Client: The target is a DUF551 domain-containing protein from Pseudomonas: MSQWIKCSDRLPGDELDGMMVIVAVQHCRRGLIAEADIWRKGKRKGSFDFWSKATHWQPLPAPPDADELEQQAQHQGKAVKP

My starting antibody Fv, with VH and VL each numbered sequentially, is: VH: QVQLQESGPGLVKPSETLSLTCTVSGFLSIEYSYHWVRQAPGKGLEWLGVIRLFGASKYNTPFTSRLTISVDTSKNQFSLKLSSVTAADTAVYYCARSYQLALDHWGQGTLVTVSS VL: EIVLTQSPDFQSVTPKEKVTITCRASQSVDDFLHWYQQKPDQSPKLLIKHATTLVSGIPSRFSGSGSGTDFTLTINSLEAEDAATYYCQQTDSDVWTFGQGTKLEIK

A model of the two together, with the target as the first chain:
Amino acid sequence: MSQWIKCSDRLPGDELDGMMVIVAVQHCRRGLIAEADIWRKGKRKGSFDFWSKATHWQPLPAPPDADELEQQAQHQGKAVKP
Amino acid sequence: QVQLQESGPGLVKPSETLSLTCTVSGFLSIEYSYHWVRQAPGKGLEWLGVIRLFGASKYNTPFTSRLTISVDTSKNQFSLKLSSVTAADTAVYYCARSYQLALDHWGQGTLVTVSS
Amino acid sequence: EIVLTQSPDFQSVTPKEKVTITCRASQSVDDFLHWYQQKPDQSPKLLIKHATTLVSGIPSRFSGSGSGTDFTLTINSLEAEDAATYYCQQTDSDVWTFGQGTKLEIK
């Protein structure tokens, strides 16, 4: 379940510099939308690359678990490996 | 070095739609945003709006009802359509690219005259 | 809308002198302010980004300072090719704005 973080509560940290996040923004023609954006650290404060007045953000979701992929391979039967 | 080049008609009649295209050398990239800026004769620079790949456009407040910026990734182009033009829309139109919020590359500009 | 007011509108200057151009924002823009040079009949060229960062390839006689609402572009030893109009620009909002411009001429 995704959890939106209010930009007024906290912004992304420096560890997310140059990384994609998801932002929520009030668009002039489309209403409230969610989009990917790049977070950039600044000299005193960071900013989003495109939506400087985004109201909420969240990290990108983690990729699928490697253990889940191994379980899927085992459902195809056992193979003896050297 | 990236290069941007504006193209389109230099003369547009009042009440019609001004349409311009910017061709970008190389590939369009999500790391940049793509802008239109204009300059009326003898006047300063006016920011019109911006688009980013796979994202929505942003427009300067006076233009929200009559300006559309779009992108065609297969042609490495982005475009401007400004409807219902008047003589006040006569200007040199620049396309430009931004990286980290600064307009680091500009086209040479094209004069568009709105006249009967 | 964030209004940027440049000063002066026009300045005639002697080569080798120091030139200072100011830009005042109607509200804080932190360091999201950039400077451009536009020579006659040419496109604008980025000089300074984020108030103080000199763009690669721009001569070191150019520098920027300030934050918040008051910003300065300095040309430490003016050269003839610096005759141009200079614009500040803010990017701290979703609507970007330019200052009205400062025209420099060489005496």

Consultant: All structures and binding outcomes here are predictions about the interface, and none has been checked by experiment.

Client: The first mutant is VH Y59N/VL S93G. VH Tyr59 rests against target Arg29, and VL Ser93 makes a backbone hydrogen bond to target Ser52. Would it be expected to bind less well than its parent, the starting design?

Consultant: Yes, weaker binding is predicted. No reliable bound arrangement emerges, so contacts cannot explain the loss or tell which substitution causes it.

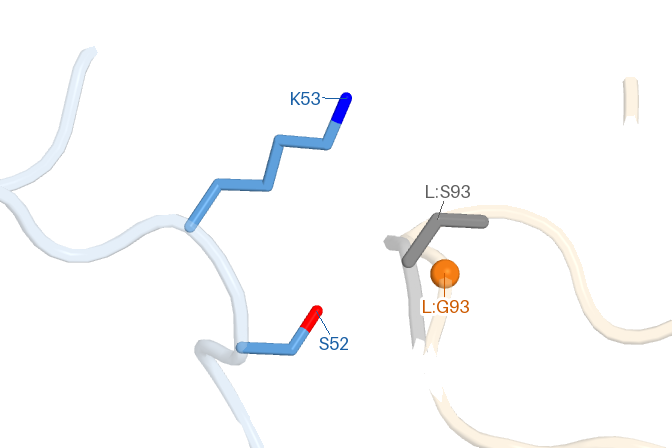
VL S93G near target Ser52 and Lys53, with the old side chain gray, the new residue orange and the target blue. Each close-up shows one of several predicted models, with close polar atoms joined by dashes; some don't hold up in repeat predictions, and the text doesn't count them.

Client: VL F32S replaces a ring lying against target Lys45 and Ser47. Should it bind worse than the parent?

Consultant: No, it is expected to bind about the same, so the parent stays. Serine finds no lasting contact, which suggests the ring contributes little here.

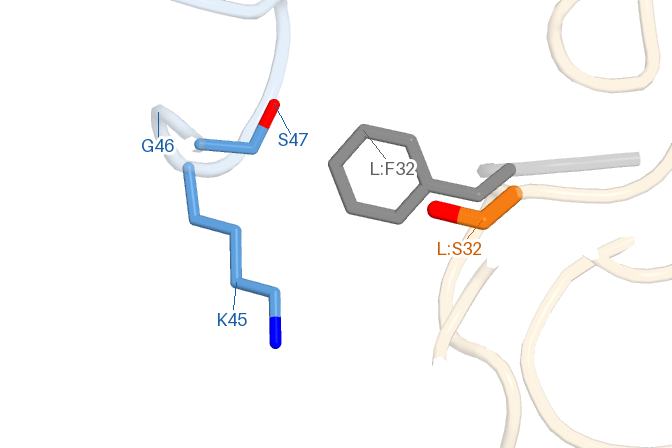
VL F32S beside target Lys45, Gly46 and Ser47.

Client: VH Q100W changes a CDR-H3 glutamine that touches target Arg40. Does it bind more tightly than the parent?

Consultant: Yes, more tightly in the prediction, and it becomes the parent. Tryptophan covers target Arg40, Lys41 and Gly42, and hydrogen-bonds to Ser47 and, through its backbone, Asp49. Neighbouring VH Tyr99 also gains packing and a hydrogen bond with target Arg40. The broad indole probably fits against more of this loop than glutamine can.

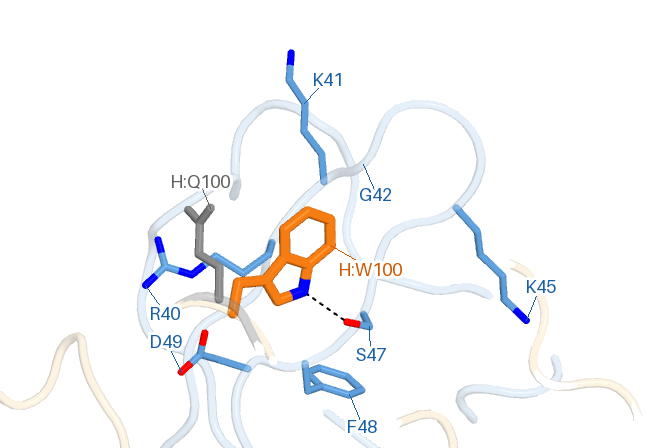
VH Q100W with target Arg40, Lys41, Gly42, Ser47 and Asp49.

Client: VH W100E swaps that tryptophan on the target's Arg40 loop for glutamate. Is this a stronger binder than the parent?

Consultant: No, it is predicted to be far weaker, with no dependable placement on the target. An acid might seem suited to a basic loop, but charge apparently cannot replace the ring's packing.

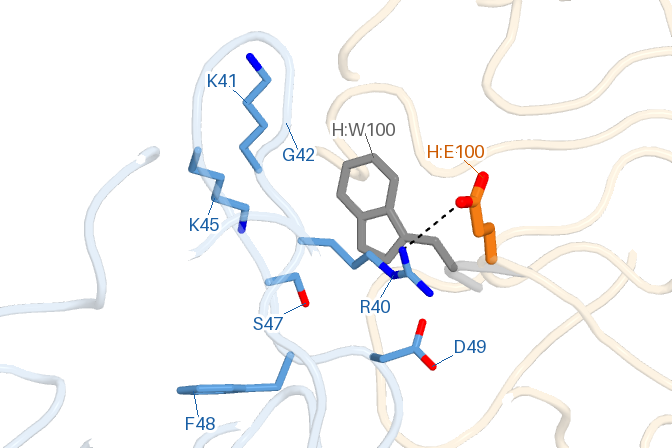
VH W100E with target Arg40, Lys41, Gly42, Ser47 and Asp49.

Client: In which direction does VH Y59R, replacing the CDR-H2 tyrosine against target Arg29, push binding?

Consultant: Nowhere; predicted binding stays put. The new arginine brings a like charge near target Arg29, and backbone hydrogen bonds to target Glu35 and His27 disappear. A new one from VH Glu31 to target Arg40 may partly compensate.

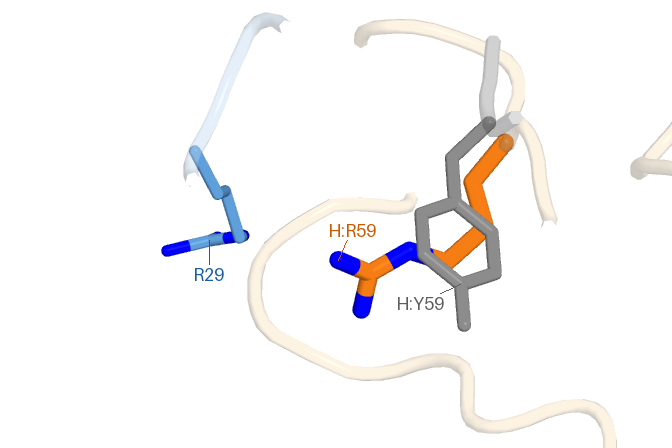
VH Y59R beside target Arg29.

Client: VH Y59G removes the side chain touching target Arg29 altogether. Would weaker binding be expected?

Consultant: No, comparable binding is predicted. Glycine has no stable contact, and VH Leu67 loses its backbone hydrogen bond to target Arg29. The tyrosine seems dispensable, though neither replacement is kept.

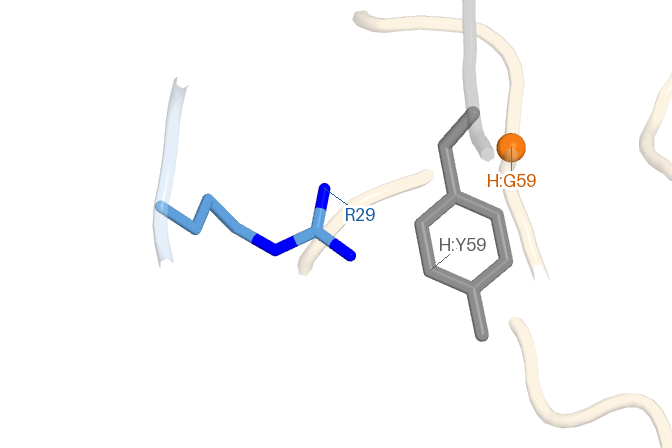
VH Y59G beside target Arg29.

Client: VH Arg52, in CDR-H2, forms a salt bridge with target Asp37, hydrogen-bonds to the Ala36 backbone and leans on Phe50. Should VH R52G bind worse than the parent?

Consultant: No, it is expected to bind about the same, and the parent stays. Glycine only grazes target Phe50, but VH Phe54 now reaches target Met20 and VH Ala56 meets target Phe50. That packing may offset the lost polar contacts.

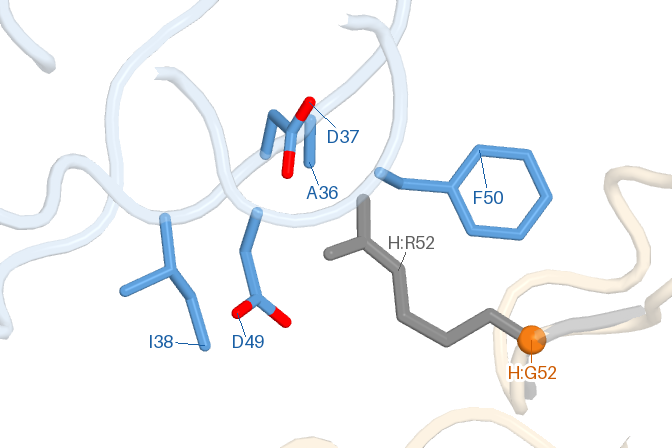
VH R52G with target Ala36, Asp37 and Phe50.

Client: VH R52L/VL F32V replaces that same arginine at target Asp37, along with the CDR-L1 ring on target Ser47. Does it bind more tightly?

Consultant: No, far less tightly by prediction, and there is no trustworthy complex to inspect. Each position tolerates a different substitution alone, so the cause could be either branched side chain or the combination.

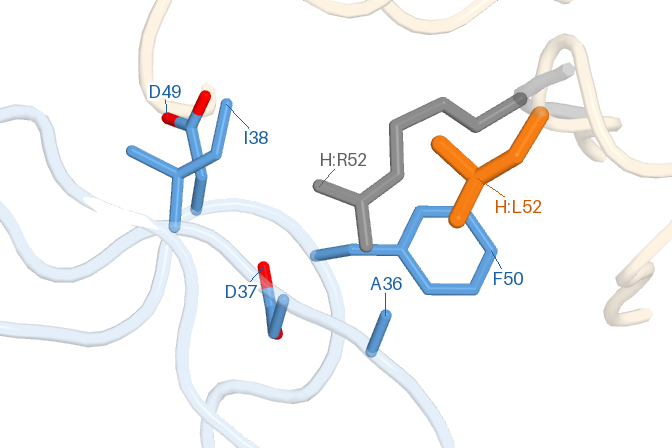
VH R52L with target Ala36, Asp37 and Phe50.

Client: VH Leu101, in CDR-H3, only brushes target Ser47, Phe48 and Asp49. Is VH L101K a stronger binder than the parent?

Consultant: Yes, it is predicted to be stronger and is carried forward. Lysine hydrogen-bonds to target Ser47, Ser52 and the Phe48 backbone, and lies along Asp49. VH Trp100 meanwhile trades its hydrogen bonds to target Ser47 and Asp49 for packing. This oxygen-rich patch probably suits a flexible side chain tipped with an amine better than a hydrocarbon.

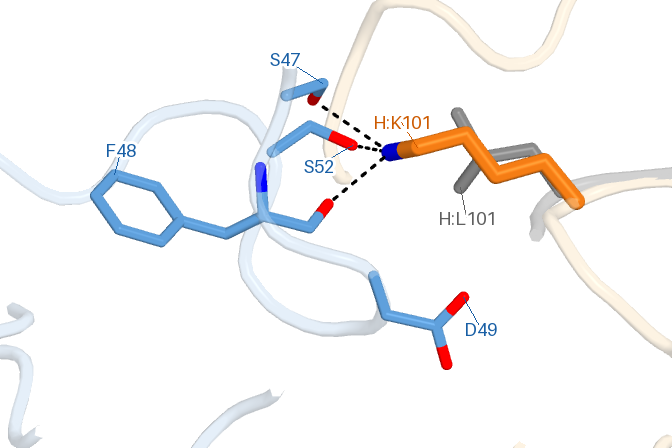
VH L101K with target Ser47, Phe48, Asp49 and Ser52.

Client: In CDR-H2, VH Leu53 has no persistent contact, and VH Ser57 makes a backbone hydrogen bond to target His27. In which direction does VH L53V/S57A push binding?

Consultant: Upward in the prediction, making this the parent. Valine still has no regular partner, and alanine keeps the backbone bond. Nearby, VH Phe54 gains packing with target Met20 and Ala36, and VH Ala56 with target Arg30, while VH Arg52 loses packing against target Asp37. The loop may settle differently, but neither substitution can be credited alone.

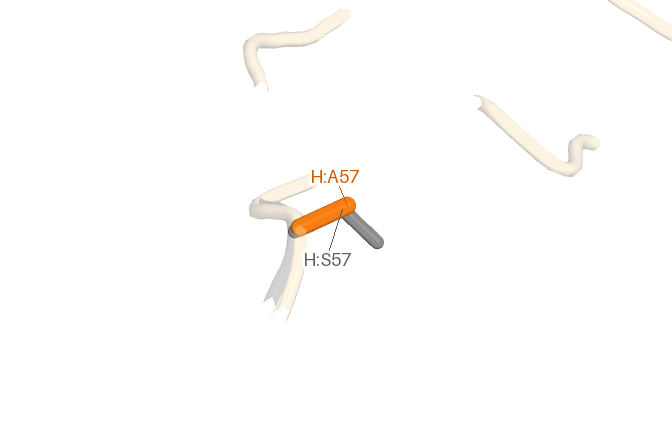
VH S57A, with no target residue near enough to be drawn.

Client: VH Glu31 skims target Arg40 and Asp49, while VH Trp100 covers both, plus target Gly42 and Ser47. Would VH E31Y/W100E be expected to bind less well than the parent?

Consultant: Yes, much weaker binding is predicted. The new tyrosine makes no lasting contact, and glutamate retains only target Arg40. VH Tyr99 lets go of that arginine, and VH Lys101 loses its bond to target Ser47. Removing tryptophan probably contributes, though the tyrosine's share is unknown.

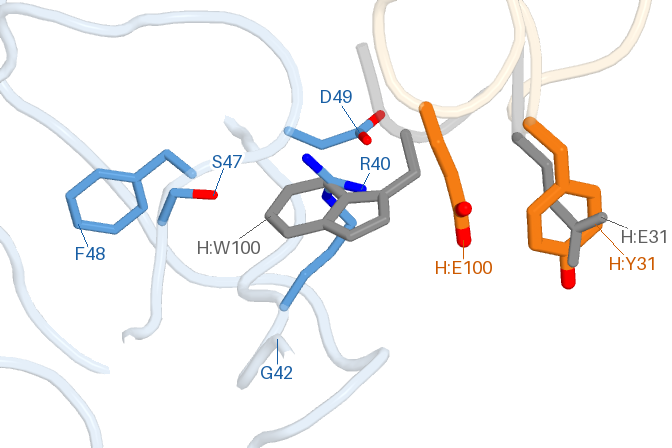
VH E31Y/W100E with target Arg40, Gly42, Ser47 and Asp49.

Client: VH Tyr59 touches target Arg29. VL Asp94, in CDR-L3, sits against target Trp51 and Ser52 and hydrogen-bonds to the backbone of Ser52 and Lys53. Should VH Y59E/VL D94W bind worse than the parent?

Consultant: Yes, it is expected to bind far worse. Glutamate forms a salt bridge with target Arg29, and tryptophan meets target Val25, His27 and Trp51. However, the aspartate's hydrogen bonds go, VH Arg52 loses its bridge to target Glu35, and VH Phe54 leaves target Met20 and Ala36. The bulky ring may shift the binder, but neither substitution is isolated.

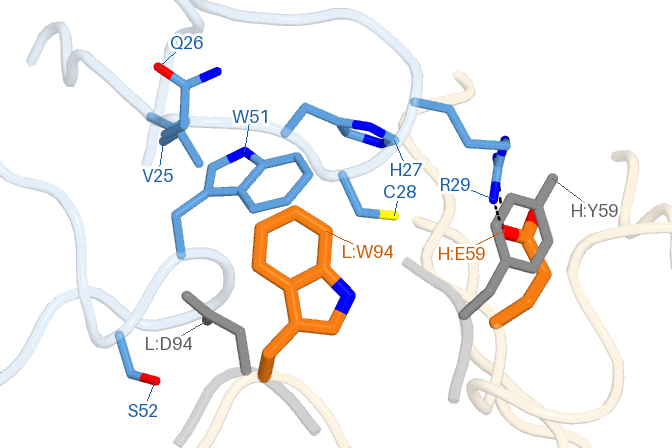
VH Y59E/VL D94W with target Val25, His27, Arg29, Trp51 and Ser52.

Client: Take VH W100E alone in the present parent, removing the ring from target Arg40, Gly42, Ser47 and Asp49. Does it bind more tightly?

Consultant: No, less tightly, as modelled. Glutamate hardly reaches target Asp49. Again VH Tyr99 loses target Arg40 and VH Lys101 its bond to target Ser47, suggesting that tryptophan also holds its neighbours in place.

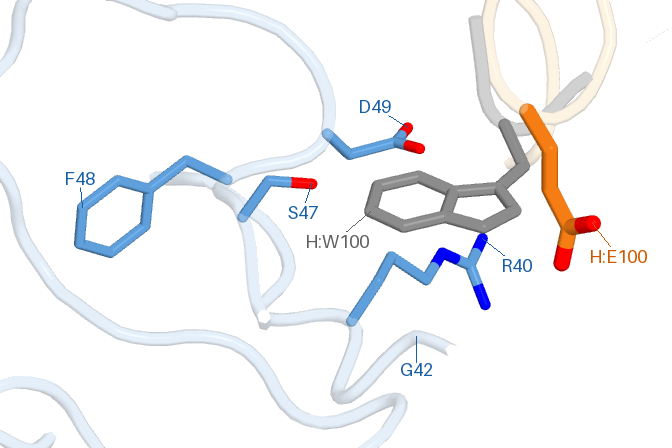
VH W100E with target Arg40, Gly42, Ser47 and Asp49.

Client: VH F54S/W100R replaces that same tryptophan and the phenylalanine on target Met20 and Ala36. Is it a stronger binder?

Consultant: No, it is computed to be far weaker. Serine holds no contact. Arginine hydrogen-bonds to the target's Lys41 backbone but lies against the like-charged Arg40, and VH Arg52 exchanges target Glu35 for Asp49. Lost aromatic packing and repulsion are plausible causes that this pair cannot separate.

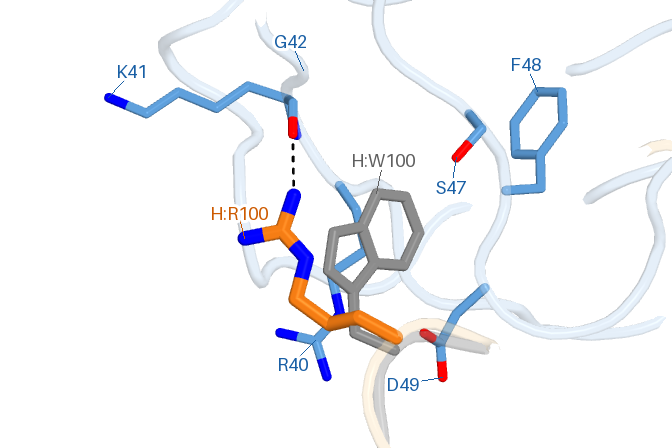
VH W100R with target Arg40, Lys41, Gly42 and Asp49.

Client: VH Ile51 makes only glancing contact with target Phe50. In which direction does VH I51D push binding?

Consultant: Nowhere; predicted binding holds level, and the parent stays. Aspartate touches that ring just as lightly, so this side chain probably matters little to the interface.

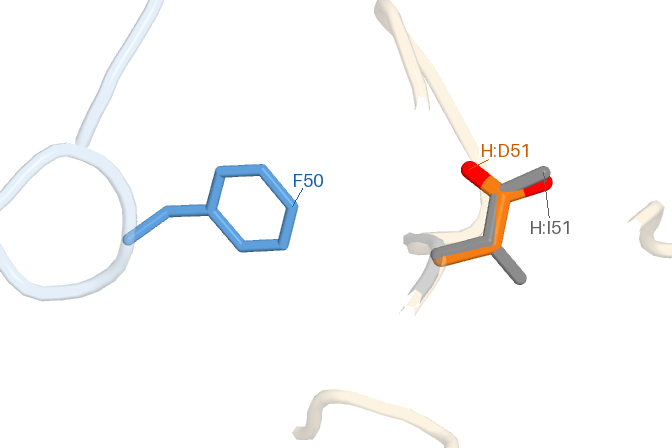
VH I51D near target Phe50.

Client: VH Arg52 now bridges to target Glu35 and Asp37, besides contacting the Ala36 backbone and Phe50. Would VH R52T be expected to bind less well than the parent?

Consultant: Yes, much weaker binding is expected. Threonine keeps only target Phe50. VH Phe54 loses target Ala36, and VH Ala56 moves from target His27 and Arg30 to Phe50. Lost charge cannot be the whole explanation, since glycine is tolerated in an earlier parent. Perhaps a branched residue hinders the loop's adjustment, or this parent relies more on arginine.

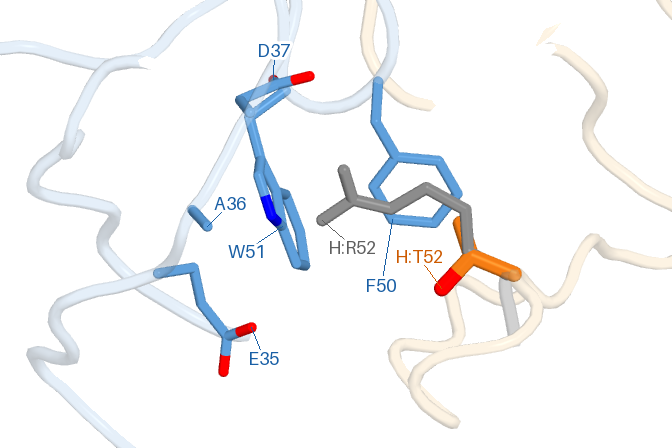
VH R52T with target Glu35, Ala36, Asp37 and Phe50.

Client: Which design ranks highest overall?

Consultant: VH L53V/S57A/Q100W/L101K, with VL unchanged, which is predicted to bind far better than the start: VH: QVQLQESGPGLVKPSETLSLTCTVSGFLSIEYSYHWVRQAPGKGLEWLGVIRVFGAAKYNTPFTSRLTISVDTSKNQFSLKLSSVTAADTAVYYCARSYWKALDHWGQGTLVTVSS VL: EIVLTQSPDFQSVTPKEKVTITCRASQSVDDFLHWYQQKPDQSPKLLIKHATTLVSGIPSRFSGSGSGTDFTLTINSLEAEDAATYYCQQTDSDVWTFGQGTKLEIK

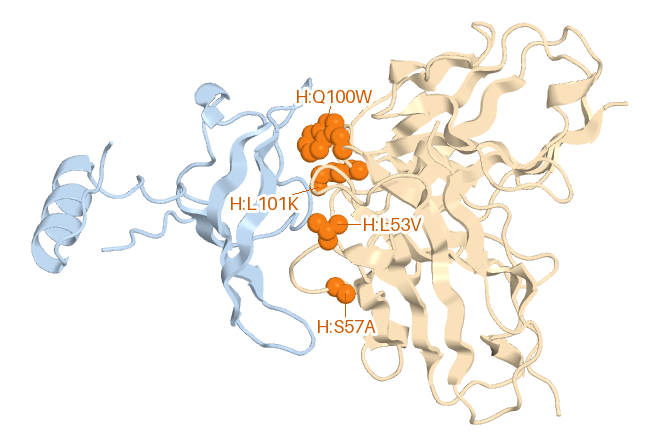
The whole final complex, target pale blue and binder pale orange, with side chains that differ from the start as orange spheres.

Client: What does this target want from a binder?

Consultant: The predictions favor a broad aromatic, tryptophan, at VH 100 against the target's Arg40 loop, and a long hydrogen-bond donor, lysine, at VH 101 for target Ser47, Ser52 and the Phe48 backbone. In CDR-H2, they favor VH Val53 and Ala57 as a pair, with VH Arg52 facing the acidic strand at target Glu35 and Asp37. Keeping VH Phe54 on target Met20 and the small, polar VL Asp94 by target Ser52 also looks preferable, though that rests on double mutants.

VH 51, VH 59 and VL 32 tolerate the single substitutions tried, without predicted gain. The predictions argue against glutamate, and possibly arginine, at VH 100, against threonine at VH 52, and against new contacts that come at the expense of the surrounding interface.